# Reshaping a minibinder against a Flavihumibacter response regulator

The target is a putative two-component response regulator from Flavihumibacter, possibly just one domain of that protein.

Target sequence: MEILERNIDKPAGGNMNRSFKVFLGEDDLDDQDFFKEAFESLDHDYEVSCFTNGKVLLEYLQRLDDSQLPSLIVLDYNLPLMNGSEILKMLAETNRYHKIPKLIWSTSSSPAFRKSCLENGAADYLVKPSDVDGLVRIGKKMKEYISH

Starting binder, 69 residues in two helices: QMSLEEIEEELEDLAERLEIMIRFRERMKERLRKKGKTEKQVEMLEKVDKEIDEVYEEYQRLKKEAEKQ

The site spans two largely helical stretches of the target, L29 to L42 and D131 to K140, mixing acidic, basic and hydrophobic side chains. All structures and binding outcomes here are computed, with nothing measured in a lab.

Each variant is built on and compared with the best design so far, called the current lead. Target residues are always marked as such, and all others belong to the binder.

## E16V+R17M+R23L

What happens when three charged residues on the first helix turn hydrophobic?

Result: Predicted affinity falls sharply, and the model cannot place the binder reliably. In the starting design, E16 forms a salt bridge with target K140, R17 forms one with target D133, and R23 hydrogen-bonds to the backbone of target S41. None of the new side chains can make these bonds, which probably explains the loss.

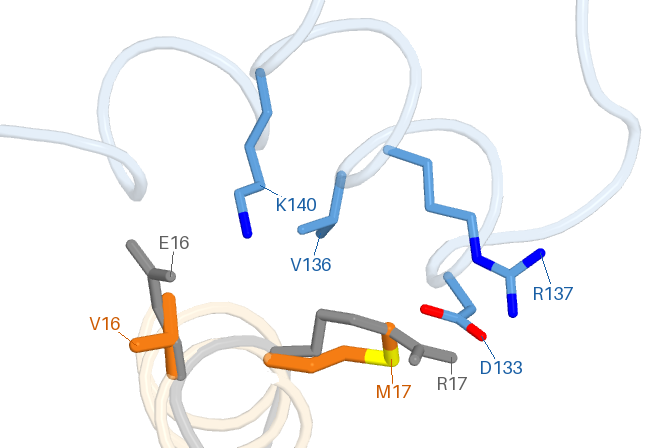
R17M and E16V overlaid on the earlier pose near target D133, V136, R137 and K140, with old side chains gray, new ones orange and target residues blue. Throughout, dashed lines are the polar contacts of just the one model drawn; the text follows the consensus of the predictions, so the two can differ.

## F24L+M44W+V48I

Can the hydrophobic center take different shapes?

Result: Predicted affinity decreases. In the current lead, F24 rests against target F34, E37, A38 and V132, while M44 and V48 on the second helix also meet target V132. The variant has no dependable pose, but since all three positions stay hydrophobic, shape is the likely problem.

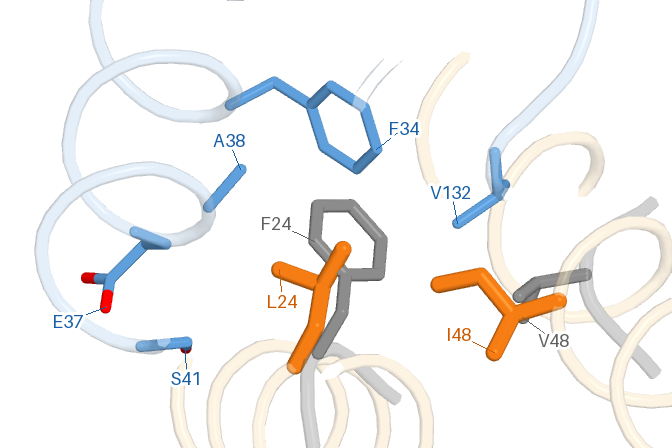
F24L and V48I with target F34, E37, A38, S41 and V132.

## R27Y+R31Y

Can tyrosines stand in for two first-helix arginines?

Result: There is a steep fall in predicted affinity, with no trustworthy pose. R27 normally pairs with target E37 and E40, and R31 with target D33 and E37. Tyrosine can hydrogen-bond but lacks the positive charge this acidic stretch seems to favor.

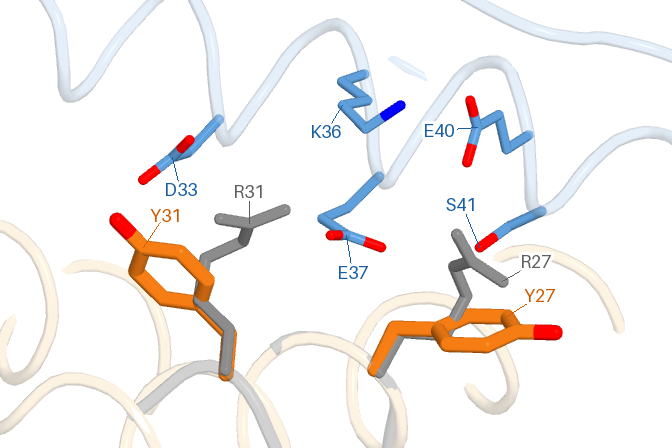
R27Y and R31Y overlaid on the earlier pose beside target D33, E37 and E40.

## I22L+L32I+K68A

What comes of two leucine and isoleucine swaps in the first helix, plus an alanine near the C-terminus?

Result: Predicted affinity rises, and this variant becomes the current lead. None of these positions touches the target consistently, before or after. R27 gains contact with target S41, but the contacts do not show why or which change helps.

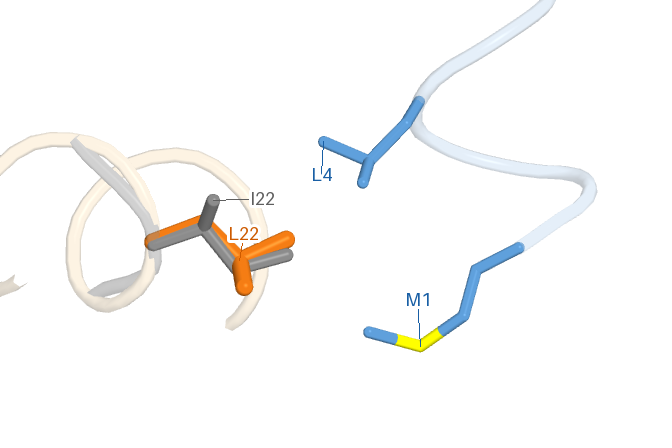
I22L near target M1 and L4, with the old binder overlaid on the new pose.

## E16Q+Y59R

How does the binder fare with a neutral amide at 16 and an arginine at 59?

Result: Predicted affinity decreases. Q16 only grazes target K140, where E16 makes a salt bridge, and position 59 stays clear of the target. Glutamine nearly matches glutamate in size, so the missing charge is the likeliest cause, though Y59R may contribute.

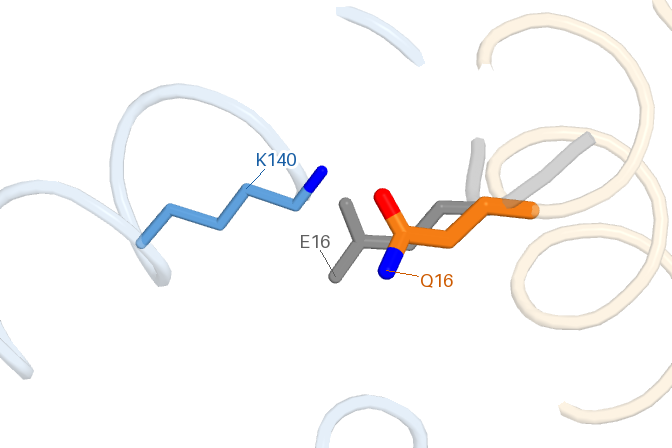
E16Q beside target K140.

## E16M+I20L+F24E

What if the first helix loses a charge at 16, changes branching at 20 and gains a charge at 24?

Result: Predicted affinity falls a long way, leaving the pose uncertain. M16 cannot form the salt bridge to target K140, and L20 reshapes a side chain that fits against target S41, L42 and V136. E24 would also bring an acid into a largely hydrophobic spot beside target E37, which is probably costly.

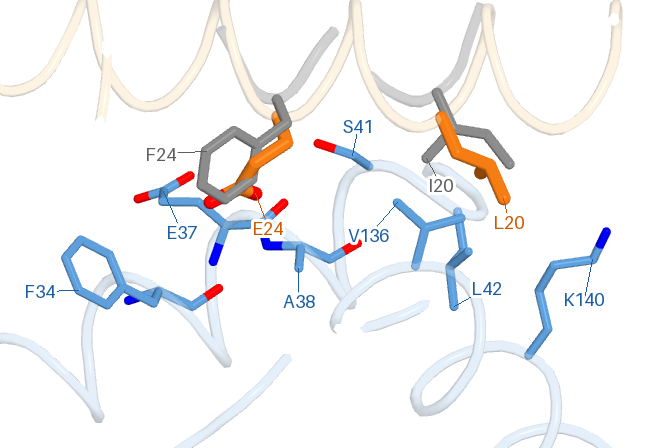
F24E and I20L overlaid on the earlier pose among target F34, E37, A38, S41, L42 and V136.

## E16L+M44L+E51D

What do two leucines and a shorter acid do?

Result: A large decrease in predicted affinity follows, without a reliable pose. Position 16 again gives up its charge, and branched leucine replaces the flexible M44 lying against target F34, D131 and V132. D51 keeps the negative charge that E51 holds close to target D131. Any of these could matter.

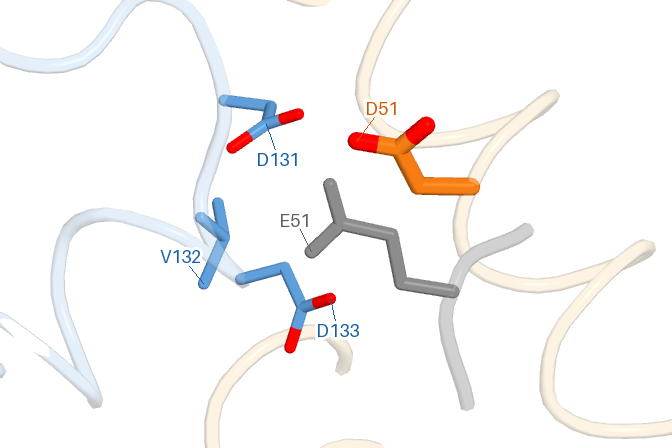
E51D with target D131, V132 and D133.

## F24M+D53E

How does methionine at 24 fare alongside a longer acid at 53?

Result: Predicted affinity falls steeply. Position 53 has no lasting target contact in either form. M24 keeps target E37 and V132 and reaches target L135, but loses target F34 and A38. M28 also leaves target F34, while I20 and R23 pack less against target S41. Poorer cover of the target's aromatic ring is a plausible cause.

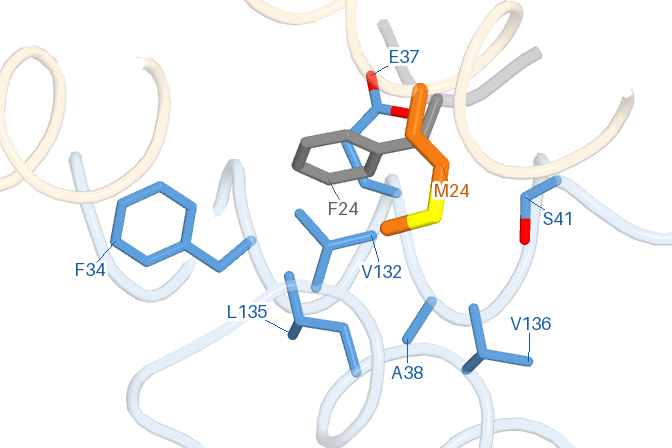
F24M among target F34, E37, A38, S41, V132 and L135.

## L22Q+Y56H

What is the effect of one more polar residue in each helix?

Result: Predicted affinity is essentially unchanged, and the current lead stays. Neither position engages the target steadily before or after, which may explain the tolerance.

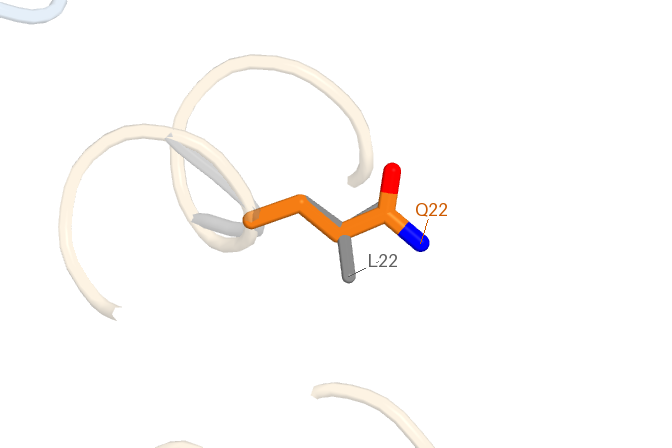
L22Q, with the old binder overlaid on the new pose and no target residue near enough to draw.

## R17A+K40N+E51K

What if two positive charges go and another appears at 51?

Result: Predicted affinity decreases greatly, and the binder finds no convincing placement. A17 cannot bridge to target D133, nor N40 to target D28 and D31 as K40 does. K51 might suit nearby target D131, but any benefit is hidden in this combination.

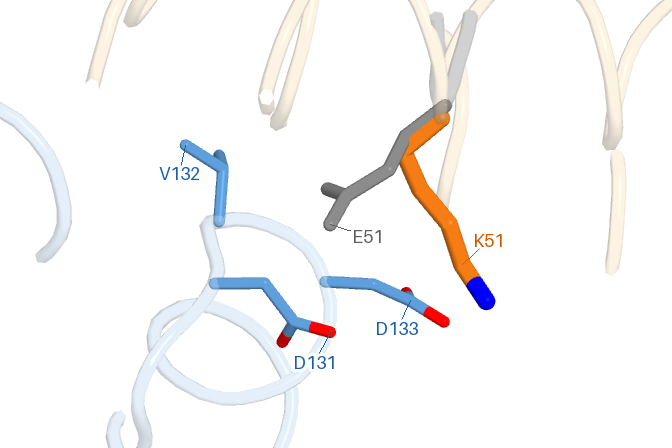
E51K overlaid on the earlier pose near target D131, V132 and D133.

## E19D+E51L

How does the binder respond to a shorter acid at 19 and a leucine at 51?

Result: Predicted affinity increases, and both changes enter the current lead. E51 packs and hydrogen-bonds along target D131 to D133, but puts its charge beside that of target D131. L51 only brushes target V132 and D133, so relief of repulsion is a likelier explanation than added packing. M21 takes up contact with target V132 as M44 loses it. Position 19 makes no steady contact, though its share is not isolated.

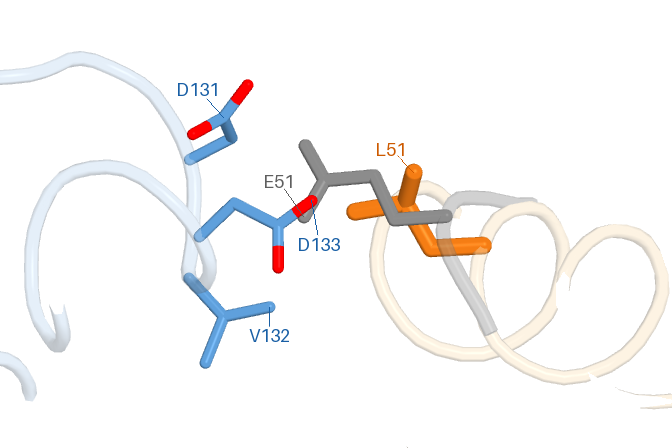
E51L beside target D131, V132 and D133.

## R31E+K47F

What follows from reversing the charge at 31 and placing a ring at 47?

Result: Predicted affinity falls heavily, with no dependable pose. E31 would face target D33 with a like charge where R31 makes a salt bridge. On the second helix, F47 cannot make the hydrogen bond from K47 to the backbone of target S130. This variant cannot separate the two effects.

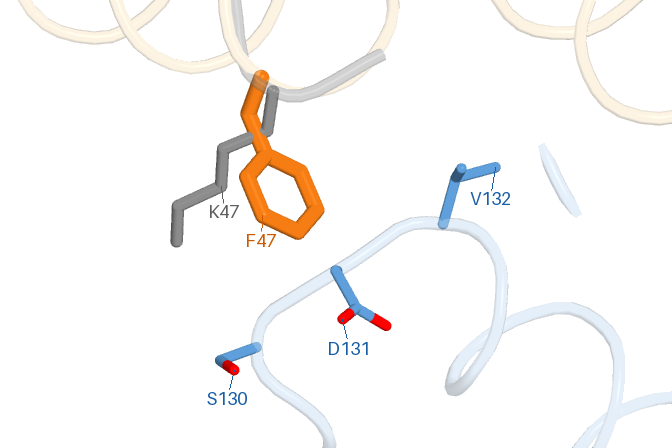
K47F overlaid on the earlier pose near target S130, D131 and V132.

## F24M+R31E+Q69M

How does that charge reversal fare with methionines at 24 and the C-terminus?

Result: Again the fall in predicted affinity is large and the pose unresolved. Q69 has no regular contact to lose. Repulsion between E31 and target D33, and removal of the F24 ring from target F34, are more plausible causes.

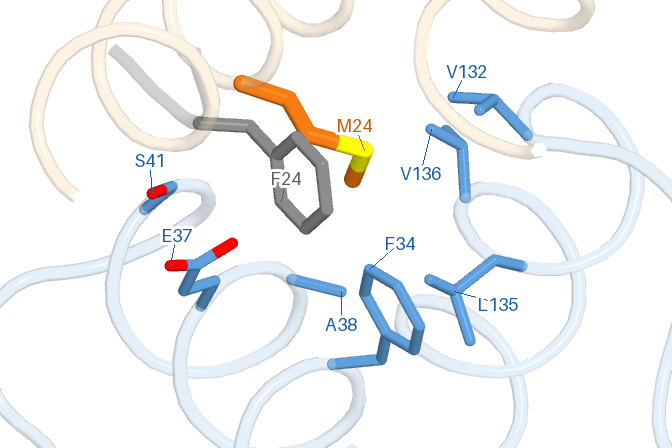
F24M with target F34, E37, A38, S41 and V132.

## I20V+R31K

What do two conservative substitutions on the first helix do?

Result: Predicted affinity decreases. V20 touches target S41, L42 and V136 just as I20 does, and K31 bridges to target E37 as well as D33. Elsewhere, M44 replaces M21 against target V132, and Q41 loses a hydrogen bond to target D30. The contacts offer no clear explanation, though the smaller valine may fill its space less well.

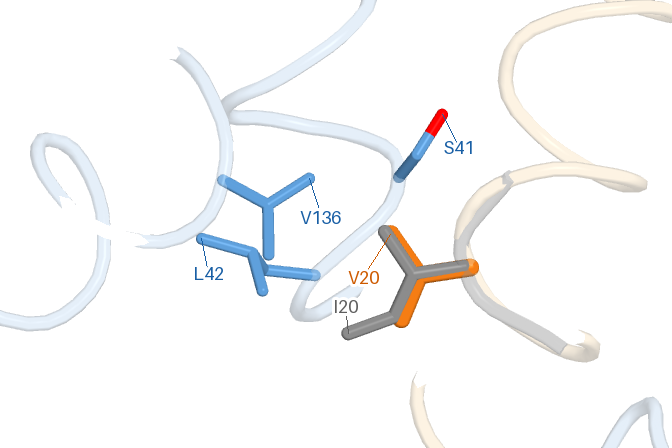
I20V against target S41, L42 and V136, with the old binder overlaid on the new pose.

## D19I+F24M

What if methionine at 24 comes with an isoleucine at 19?

Result: Predicted affinity falls far below that of the current lead. I19, L18 and L22 pick up contacts near the target's N-terminus, at L4, E5 and I8. At the main site, however, M24 and M28 both lose target F34, and R27 loses its salt bridge to target E37. The peripheral packing apparently cannot compensate.

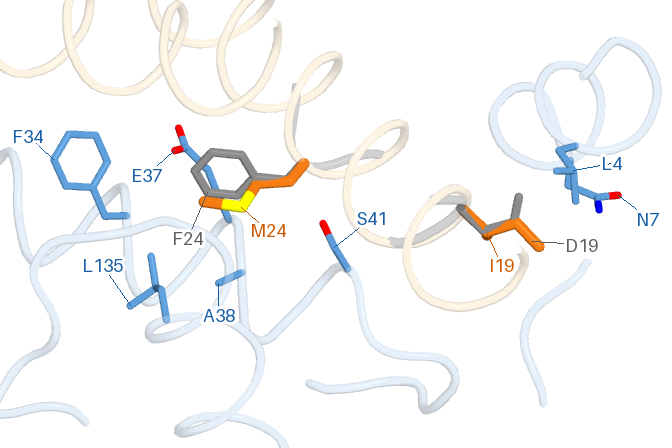
F24M and D19I with target L4, F34, E37, A38 and S41, the old binder overlaid on the new pose.

## F24M+K47F+L51A

What happens with methionine at 24, phenylalanine at 47 and alanine at 51?

Result: Predicted affinity rises, making this the current lead. The pose shifts. M24 lies against target E37, A38 and V132, and the small A51 settles against target V132. D13 gains a salt bridge to target K140, while R31 loses its bridge to target D33.

M24 and M28 again lack contact with target F34, but F47 now packs against it, giving up the hydrogen bond to target S130. The second helix may be supplying the aromatic partner that the first has lost. That would explain why F24M fares differently here, although no single change can take the credit.

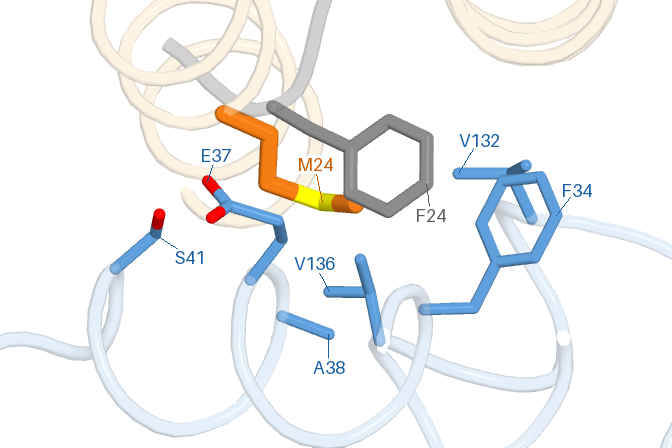
F24M among target F34, E37, A38, S41, V132 and V136.

## D19I+Q41L

What comes of making one polar position in each helix hydrophobic?

Result: Predicted affinity increases, and the current lead takes both changes. Neither position holds a steady target contact before or after. R31 recovers its salt bridge to target D33 and K40 packs against that residue, while R27 loses a hydrogen bond to target S41. The benefit seems indirect, perhaps through steadier helices.

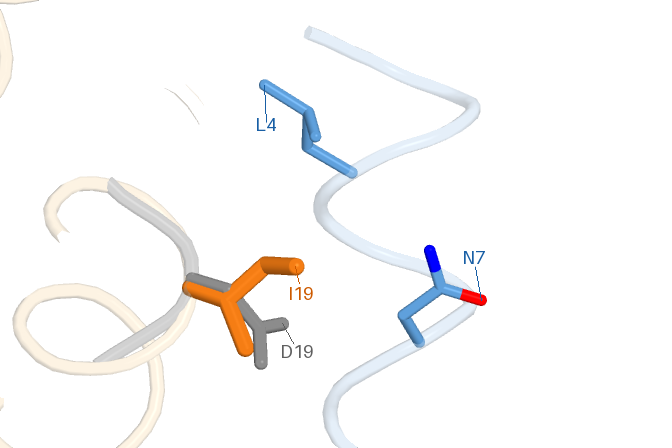
D19I near target L4 and N7, with the old binder overlaid on the new pose.

## M21L+R23H+M44P

Can the interface take a leucine, a histidine and a proline?

Result: Predicted affinity decreases sharply, and no pose is reliable. L21 alters a contact with target V132, and H23 may be too short to reach the backbone of target S41. Proline probably distorts the second helix just where M44 meets target D33 and F34.

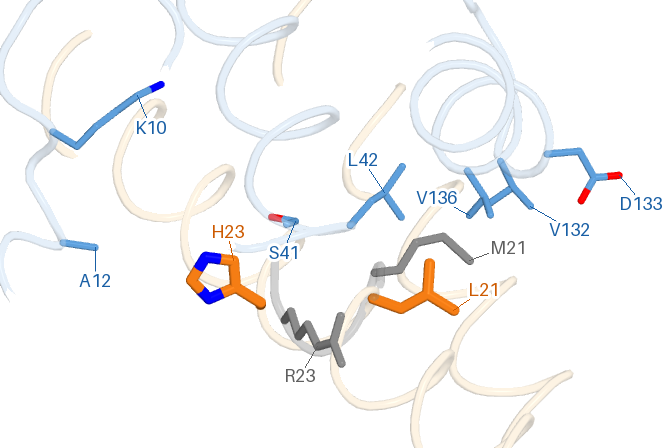
R23H and M21L with target S41, L42, V132, D133 and V136.

## R17Q+L22I+R27E

What if one arginine turns neutral and another acidic, while 22 returns to isoleucine?

Result: Predicted affinity shows a large fall, with the binder's position in doubt. Q17 cannot keep the salt bridge to target D133, and E27 would probably repel target E37 and E40, the partners of R27. L22 has no steady contact, so the charges are the stronger suspects.

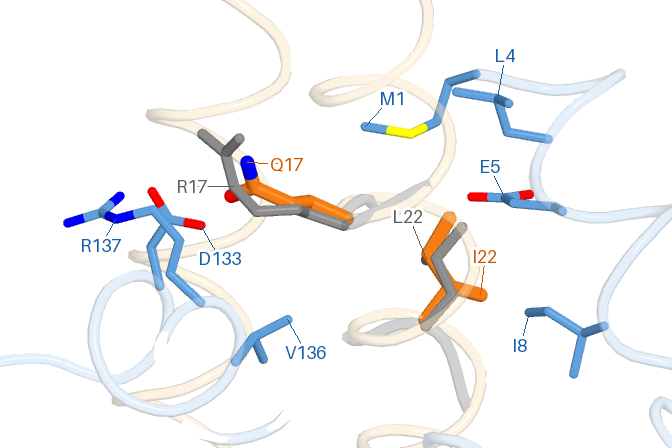
R17Q and L22I overlaid on the earlier pose near target L4, E5, D133, V136 and R137.

## The best design

The D19I+Q41L variant is the best overall, with a confidently modelled interface and much higher predicted affinity than the start. Altogether it carries E19I+I22L+F24M+L32I+Q41L+K47F+E51A+K68A.

Final sequence: QMSLEEIEEELEDLAERLIIMLRMRERMKERIRKKGKTEKLVEMLEFVDKAIDEVYEEYQRLKKEAEAQ

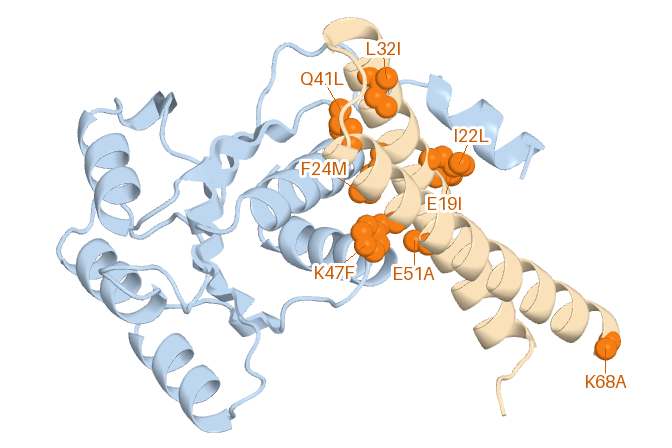
The final complex, with the target pale blue, the binder pale orange and side chains that differ from the start as orange spheres.

## What this target wants from a binder

The predictions favor matched charges around a hydrophobic center. Acids at 13 and 16 meet target K140, and R17 meets target D133. R27, R31 and K40 cover the acidic run of target D30, D33, E37 and E40, while R23 hydrogen-bonds to the backbone of target S41.

In the center, they favor isoleucine at 20 against target L42 and V136, methionine at 44, and an aromatic partner for target F34, either F24 or F47 combined with M24 and A51. M21, M24, V48 and A51 surround target V132, and position 51 does best uncharged.

The predictions argue against removing or reversing the paired charges, placing an acid at 24, leaving target F34 without an aromatic partner, or putting proline in the second helix. Since every variant combines changes, these preferences are inferences that may depend on the neighboring residues.